# Mutations in a nanobody modelled against a PsbP-domain protein

The target is a PsbP C-terminal domain-containing protein from rosid plants, and the sequence used may represent a single domain.

Target sequence: MALAHDSAFKDRYLQLQSVRVRFIPTEKNDIREVGPMDEVVYDLVKHKFAAPNQVATIYDMKERVEDGRSYYTFEYGLRTPIYATTSFATVAVGNNRYYTLIVGANERRWRKVKKQLQVVADSLKILEI

Starting nanobody (VHH) sequence: QVQLQESGGGLVQPGGSLRLSCAASGRTDDLLLMGWFRQAPGKGREFVASIKKFTSSTDYTDSVKGRFTISRDNAKNTMYLQMNNLKPEDTATYYCARALFSRGALIPERYDHWGQGTQVTVSS

Structure prediction before any mutation:
Amino acid sequence: MALAHDSAFKDRYLQLQSVRVRFIPTEKNDIREVGPMDEVVYDLVKHKFAAPNQVATIYDMKERVEDGRSYYTFEYGLRTPIYATTSFATVAVGNNRYYTLIVGANERRWRKVKKQLQVVADSLKILEI
Amino acid sequence: QVQLQESGGGLVQPGGSLRLSCAASGRTDDLLLMGWFRQAPGKGREFVASIKKFTSSTDYTDSVKGRFTISRDNAKNTMYLQMNNLKPEDTATYYCARALFSRGALIPERYDHWGQGTQVTVSS
Repeated sequence: MALAHDSAFKDRYLQLQSVRVRFIPTEKNDIREVGPMDEVVYDLVKHKFAAPNQVATIYDMKERVEDGRSYYTFEYGLRTPIYATTSFATVAVGNNRYYTLIVGANERRWRKVKKQLQVVADSLKILEI
Repeated sequence: QVQLQESGGGLVQPGGSLRLSCAASGRTDDLLLMGWFRQAPGKGREFVASIKKFTSSTDYTDSVKGRFTISRDNAKNTMYLQMNNLKPEDTATYYCARALFSRGALIPERYDHWGQGTQVTVSS
């Protein structure tokens, strides 16, 4: 799995159940400069990804290093009284941008797609442009 | 809220062993870092050992390395401290504690939930 420009990234993931890709400018060079994995993931899930009416749960997190660049990949759930979703997310920094990939599904489909979505999140790779 | 309860303390002879348990109940999905501290009379709380939930990474104070082993069973929400080759200087009240983050894990002030403690006495 390779990440390139935003348009190429969306083309690679168009067949997934739900895929969200975002990037914003940054002066940082690596995700480790944002903070240690446990703090970064906790803040993202509990304070950024969860809406005020959603209960967030972190199920797993791990770090990988590819070509000198760190990636934080995590699994989390969001729940309201009427629905629940589970997602994998990967965050990384490269090319002066902070990248966020989120792939997820509702609870009825999660068991069917979990392994495929995990491969997608684990395969994210930022290519230098 | 999370509730922490220690057990397994007691009186033991030098060279003996004890296994402490820390059972967590209530809201346990945020137990990212768990630790053991100990306090002898008239002294402050001293870091003993810690364990991270997701990496199982451990850390120990120098005086217990090779003698104590921290572990956790995430399915039971329970942390353990296996204490072998106990010495009189290990005598203390042992506390389990939780912190949200691993930064500053040696510092008692970084832990926001504490058990009530269990007494370990090592004497001949």

The target's site combines a helical face, bearing Met37, Asp38, Glu39, Tyr42 and Lys46, with a strand running from Ile58 to Glu63. Numbering is sequential along each chain and follows no antibody scheme. However plausible they look, all structures and binding effects here are computed, and none is measured.

Each mutant is made from, and compared with, the best design so far, called the baseline. Mutations are always in the nanobody.

## L32F and L100Y

Leu32 in CDR1 and Leu100 in CDR3 both rest against the target's Tyr42, and both become aromatic. The pair is predicted to be damaging. The mutant cannot be placed reliably on the target, so there are no contacts to explain why.

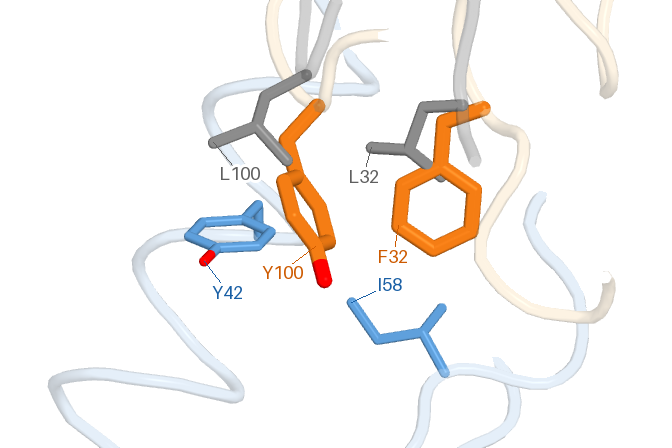
L32F and L100Y near Tyr42 and Ile58, with old side chains in gray, new ones in orange and target residues in blue. Only one of the repeated predictions is pictured each time, with dashes for its possible hydrogen bonds; the text follows the consensus of the predictions, so the two can differ.

## F54P and F101L

Phe54 in CDR2 lies along the target strand from Ile58 to Met61, while Phe101 in CDR3 covers Glu39 and Tyr42 of the helix. With proline and leucine in their places, computed binding goes down. No dependable binding mode emerges. Losing either ring could be responsible, and proline may also distort CDR2.

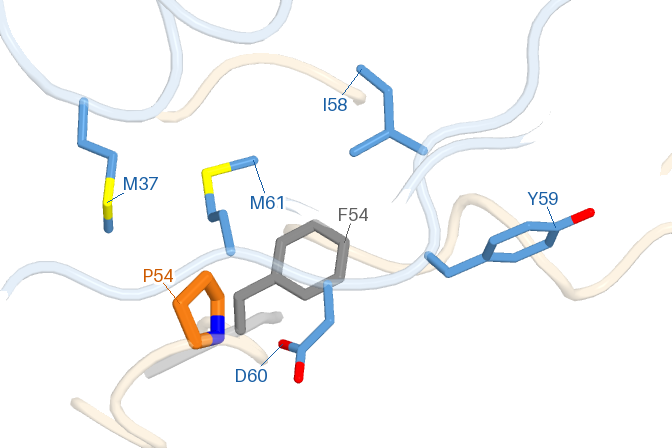
F54P beside the target's Met37 and Ile58 to Met61.

## M34S and T55Q

Neither Met34 in CDR1 nor Thr55 in CDR2 has a lasting contact with the target. This mutant outperforms the starting design in silico by a wide margin and becomes the baseline.

Gln55 reaches the target's Met37, whereas Ser34 still makes no regular contact. The nanobody's Arg27 also loses its unfavorable closeness to the target's Lys46. Added reach, relief of charge repulsion or an indirect effect of Ser34 on the loops could each contribute, and the mutations cannot be credited separately. In this baseline, Leu32 and Phe101 both touch the target's Asp38.

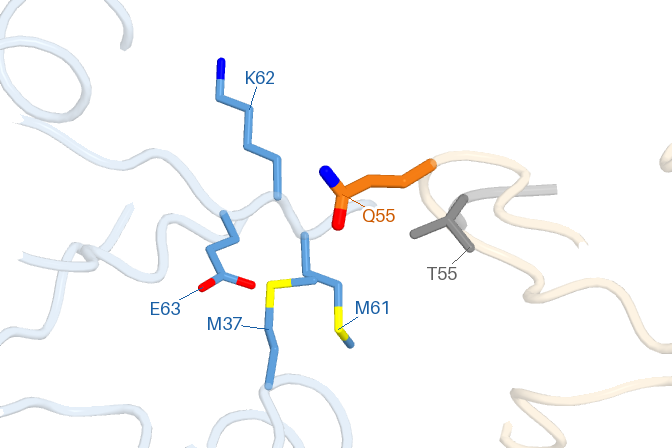
T55Q with the target's Met37, Met61, Lys62 and Glu63.

## L32K and F54M

Lysine replaces Leu32 beside the target's Asp38, and methionine replaces Phe54 on the strand. The modelled interaction gets much weaker, and the mutant's placement is uncertain. Lysine could in principle pair with aspartate, but any such benefit is outweighed, perhaps because flexible methionine is a poor substitute for a flat ring.

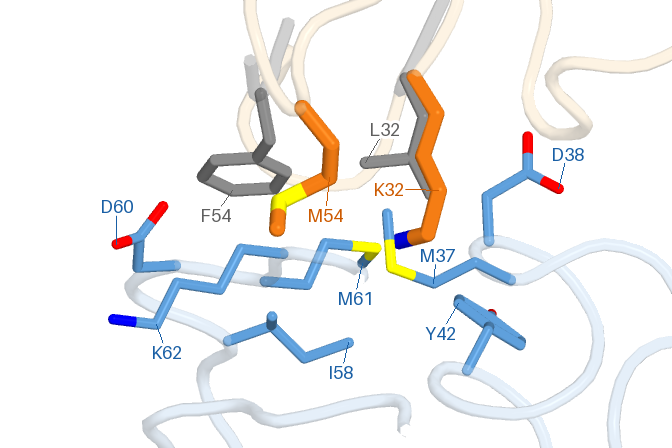
L32K and F54M, laid onto the baseline pose, near the target's Met37, Asp38, Tyr42, Ile58 and Met61.

## Q55K

Gln55, which leans on the target's Met37, becomes a positively charged lysine. Computed binding falls sharply, with no trustworthy complex to inspect. The charge may be unwelcome near the nonpolar Met37 and the target's own Lys62.

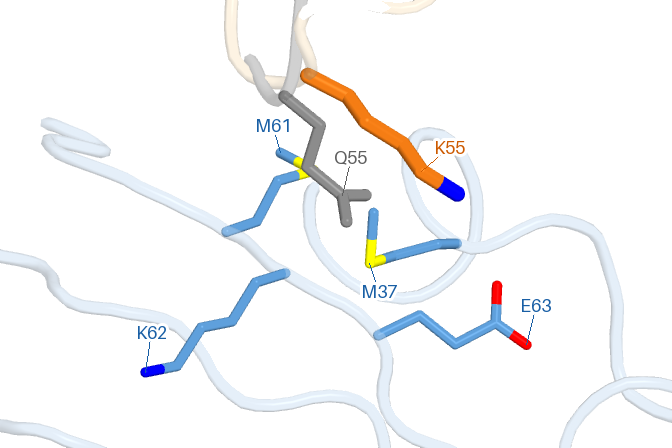
Q55K with the target's Met37, Met61, Lys62 and Glu63.

## F54L and Q55F

These mutations take the ring from position 54, against the target strand, and put one at position 55, where glutamine meets Met37. The mutant is far inferior by the score and finds no convincing orientation. A ring at the neighboring position apparently does not compensate, although either mutation could cause the loss.

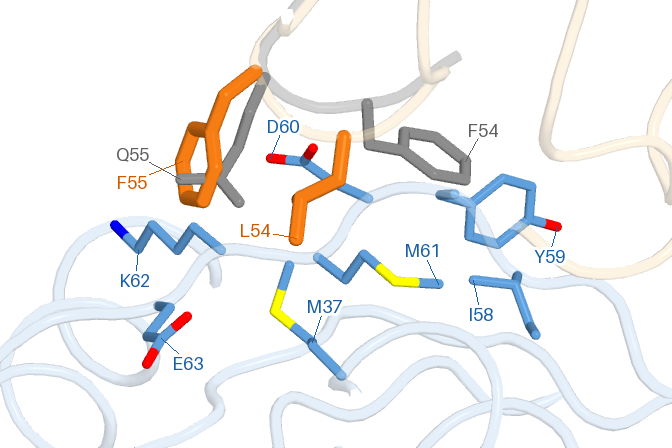
F54L and Q55F, laid onto the baseline pose, beside the target's Met37 and Ile58 to Glu63.

## F54H

Histidine keeps a flat ring where Phe54 contacts the target's Ile58, Tyr59, Asp60 and Met61. The mutation is predicted to be severely damaging, leaving the docking unresolved. Histidine is smaller and more polar, so this patch probably needs a broad hydrophobic face as well as flatness.

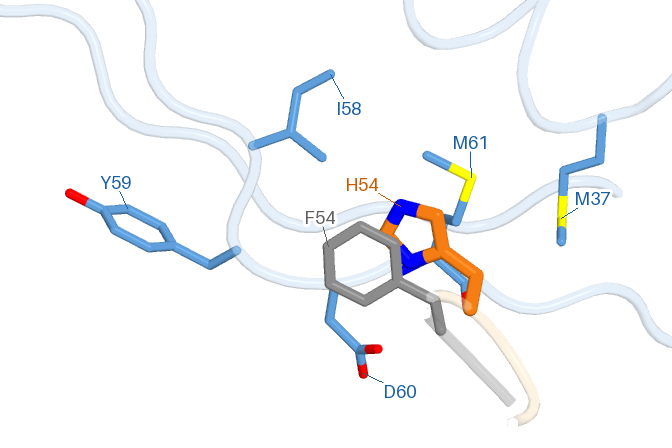
F54H, laid onto the baseline pose, with the target's Met37 and Ile58 to Met61.

## F101W and S102W

Phe101 sits against the target's Asp38, Glu39 and Tyr42, and Ser102 hydrogen-bonds to Asp38, in part through the backbone. With tryptophan at both positions, the mutant underperforms badly in silico. Its position on the target is unclear, but two large rings plausibly crowd CDR3 away from the helix.

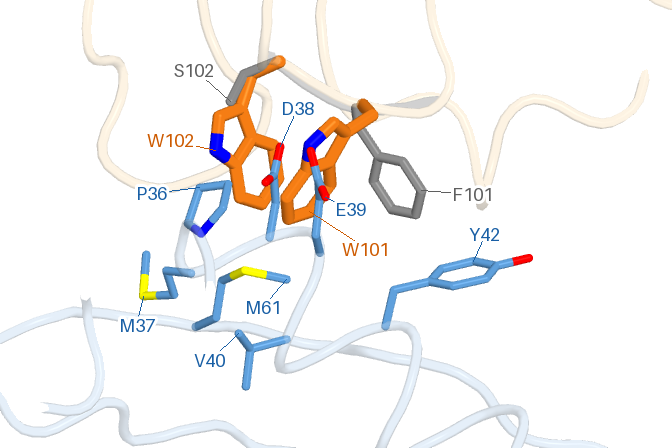
F101W and S102W, laid onto the baseline pose, near the target's Asp38, Glu39 and Tyr42.

## L32N and L100Y

Leu32, touching the target's Asp38, becomes asparagine, and Leu100, touching Tyr42, becomes tyrosine. The combination is predicted to be advantageous and is carried forward as the baseline.

Asn32 hydrogen-bonds to Asp38, while Tyr100 keeps the contact with Tyr42. Nearby in CDR1, Asp29 meets the target's Thr57, and Asp30 leaves Tyr42 and gains a hydrogen bond to the backbone of Ile58. The new polar contacts may account for the gain, though neither mutation is isolated here.

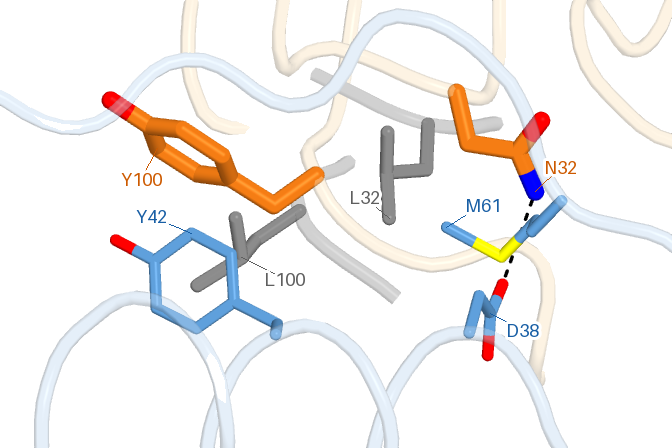
L32N and L100Y with the target's Asp38, Tyr42 and Met61.

## N32F

Asn32, with its hydrogen bond to the target's Asp38, is exchanged for phenylalanine. The modelled interaction gets stronger, and this mutant becomes the baseline.

Phe32 spans the target's Asp38, Tyr42 and Met61, linking helix and strand. The nanobody's Asp30 returns to Tyr42 as the CDR1 contacts with Thr57 and Ile58 disappear. Gln55 leaves Met37 and now lies against Lys62. Filling the space between helix and strand seems to be worth more than the lost hydrogen bonds.

Phe32 and Tyr100 are the same pair that underperformed in silico in the starting design. The two backgrounds differ only by M34S and T55Q, so the pair's value appears to depend on one or both of those mutations.

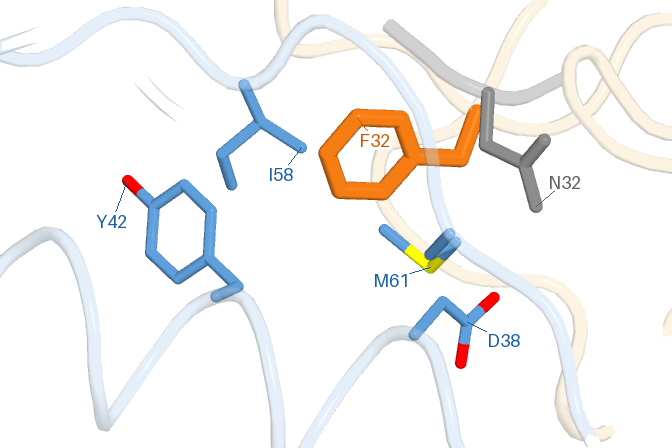
N32F among the target's Asp38, Tyr42, Ile58 and Met61.

## S102H

Ser102, the CDR3 residue hydrogen-bonded to the target's Asp38, becomes histidine. The mutation is predicted to be tolerated, with no clear gain, so serine stays. His102 preserves the hydrogen bonding and rests against Asp38, while the nanobody's Arg103 loses contact with Pro36. The position seems to accept a larger residue that can still bond to the aspartate.

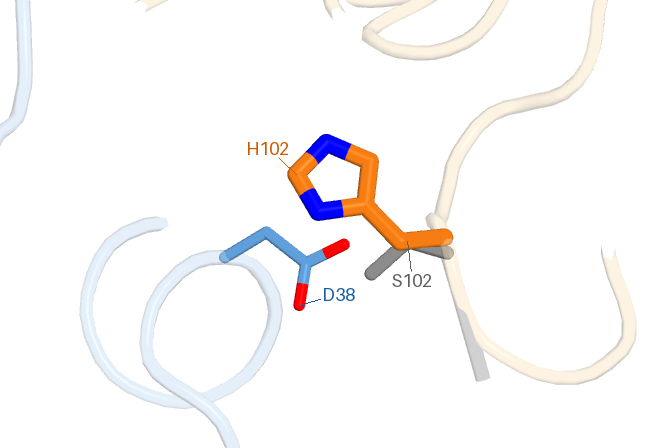
S102H with the target's Asp38.

## F54L

Leucine alone now replaces Phe54 along the target's Ile58 to Met61. Computed binding goes down steeply, and no credible complex is obtained. Since leucine is also hydrophobic, the size and flat shape of phenylalanine probably matter too.

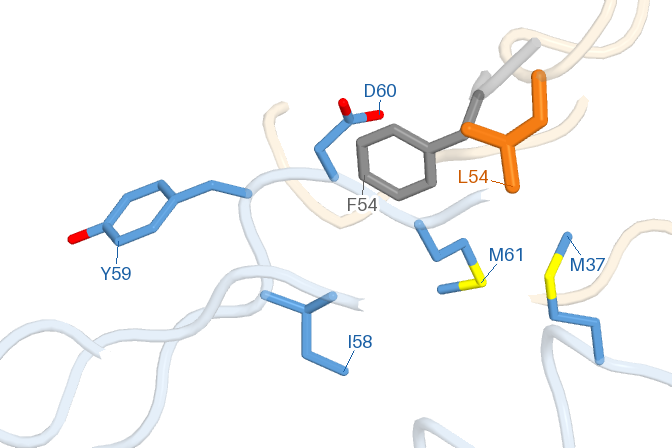
F54L beside the target's Met37 and Ile58 to Met61.

## F101W

Phe101, against the target's Asp38, Glu39 and Tyr42, is enlarged to tryptophan while Ser102 is kept. By the score the mutant is greatly inferior, and it has no well-defined placement. Tryptophan at this position is thus enough to cause a large predicted loss, presumably because its double ring does not fit against the helix.

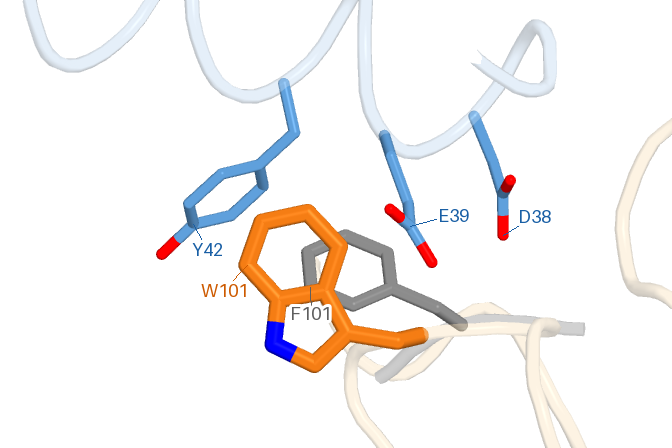
F101W with the target's Asp38, Glu39 and Tyr42.

## D30G and R110K

Asp30 in CDR1 touches the target's Tyr42 and forms a salt bridge with Lys46, whereas Arg110 in CDR3 only grazes Glu39. With glycine and lysine substituted, the modelled interaction gets weaker.

Neither new residue holds a contact with the target, although the nanobody's Gln55 regains Met37. The lost salt bridge is the likeliest cause, but a looser CDR1 or the change at position 110 could share in it.

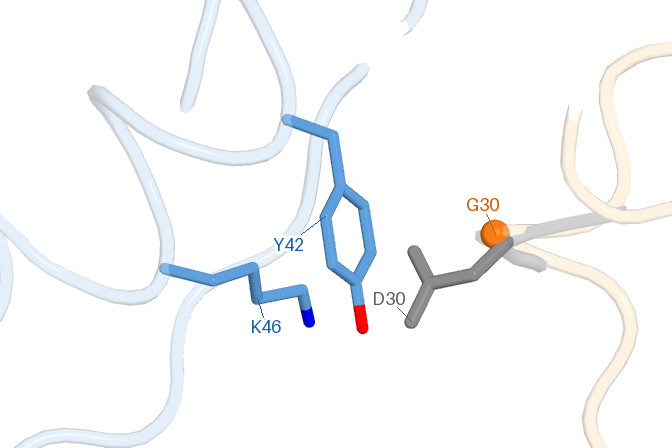
D30G with the target's Tyr42 and Lys46.

## Q55I and R103A

Gln55 lies against the target's Lys62, and Arg103 in CDR3 contacts Pro36 while forming a salt bridge with Glu39. Replacing them with isoleucine and alanine is predicted to be highly damaging.

Ile55 contacts Met37 instead, and Ala103 only brushes Glu39. Removing a positive charge from this acidic part of the helix is a likely cost, though the isoleucine may also contribute.

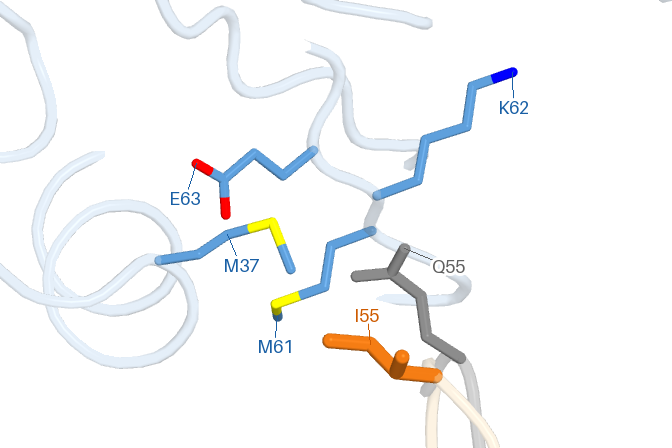
Q55I with the target's Met37, Met61, Lys62 and Glu63.

## Y100V

Tyr100, which in this baseline makes only glancing contact with the target's Tyr42, shrinks to valine. Computed binding is essentially unchanged, and the baseline keeps tyrosine. Val100 has no persistent target contact, suggesting that this position contributes little once Phe32 is present.

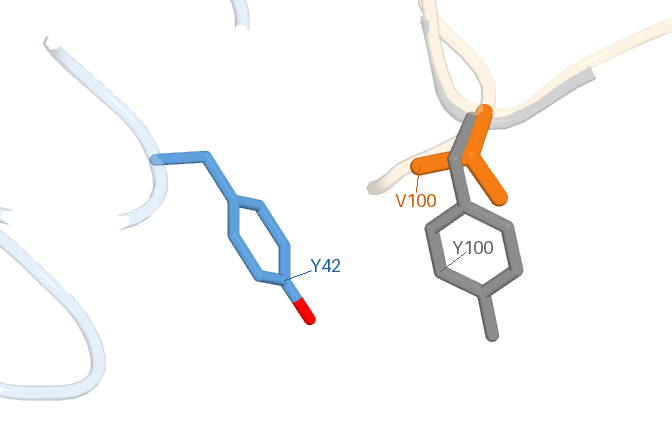
Y100V near the target's Tyr42.

## F101T and S102V

Threonine replaces Phe101, which covers the target's Asp38, Glu39 and Tyr42, and valine replaces Ser102, the hydrogen-bond partner of Asp38. The mutant strongly underperforms in silico.

The nanobody shifts on the target. Thr101 scarcely reaches Tyr42, and Val102 takes over the ring's former contacts but makes no hydrogen bonds to Asp38. Asp30 moves from Tyr42 to the target's Thr57 and the Ile58 backbone, Phe32 trades Met61 for Ile58, and Gln55 loses Lys62. These rearranged contacts apparently cannot make up for losing the ring and the hydrogen bonds together.

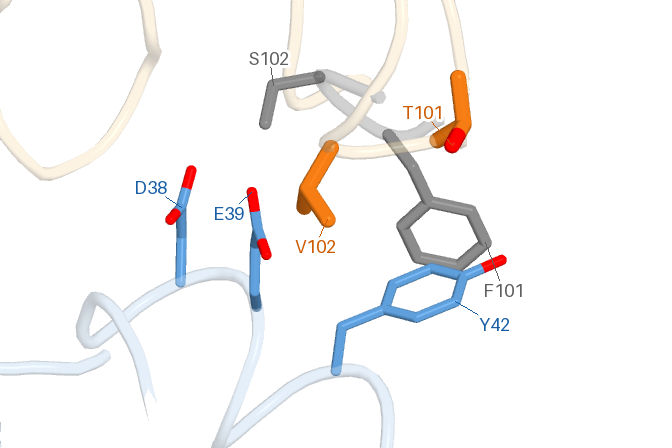
F101T and S102V with the target's Asp38, Glu39 and Tyr42, the old binder being laid onto the new pose.

## F54L and Q55Y

Leucine replaces Phe54 on the target strand, and tyrosine replaces Gln55 beside Lys62. The modelled interaction gets far weaker, with no reliable docking. F54L alone already causes a large predicted loss in this baseline, so the result shows only that tyrosine does not rescue it.

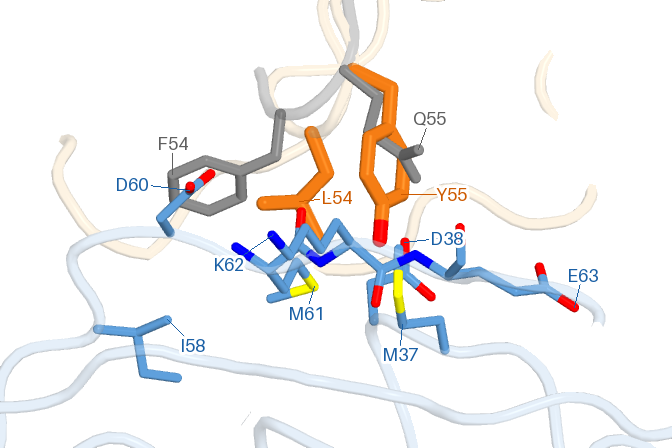
F54L and Q55Y, laid onto the baseline pose, near the target's Met37, Ile58, Met61 and Lys62.

## The resulting design

The best design overall carries L32F, M34S, T55Q and L100Y. It is far superior to the starting nanobody by the score, and its interface is predicted with confidence.

Final sequence: QVQLQESGGGLVQPGGSLRLSCAASGRTDDLFLSGWFRQAPGKGREFVASIKKFQSSTDYTDSVKGRFTISRDNAKNTMYLQMNNLKPEDTATYYCARAYFSRGALIPERYDHWGQGTQVTVSS

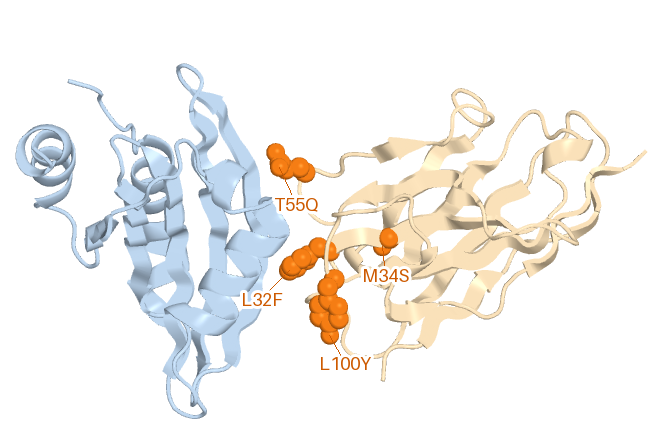
The final complex, with the target in pale blue, the nanobody in pale orange and side chains that differ from the start as orange spheres.

## What the target wants from a binder

The predictions favor phenylalanine at three nanobody positions: Phe54 along the target's Ile58 to Met61, Phe101 against Asp38, Glu39 and Tyr42, and Phe32 between helix and strand. Phe32 is favored in the presence of Ser34 and Gln55, which are best kept together because their contributions remain unseparated.

Around these rings, the models favor complementary polar groups. Serine or histidine at position 102 hydrogen-bonds to the target's Asp38. The nanobody's Asp30 pairs with Lys46 and its Arg103 with Glu39, although the evidence for both salt bridges comes from double mutants. Position 100 is more permissive, accepting valine as readily as tyrosine.

The clearest changes to avoid are histidine or leucine at position 54, lysine at 55 and tryptophan at 101. Every mutant that gives up Phe54 or Phe101 loses computed binding, so the predictions favor keeping both rings exactly as they are.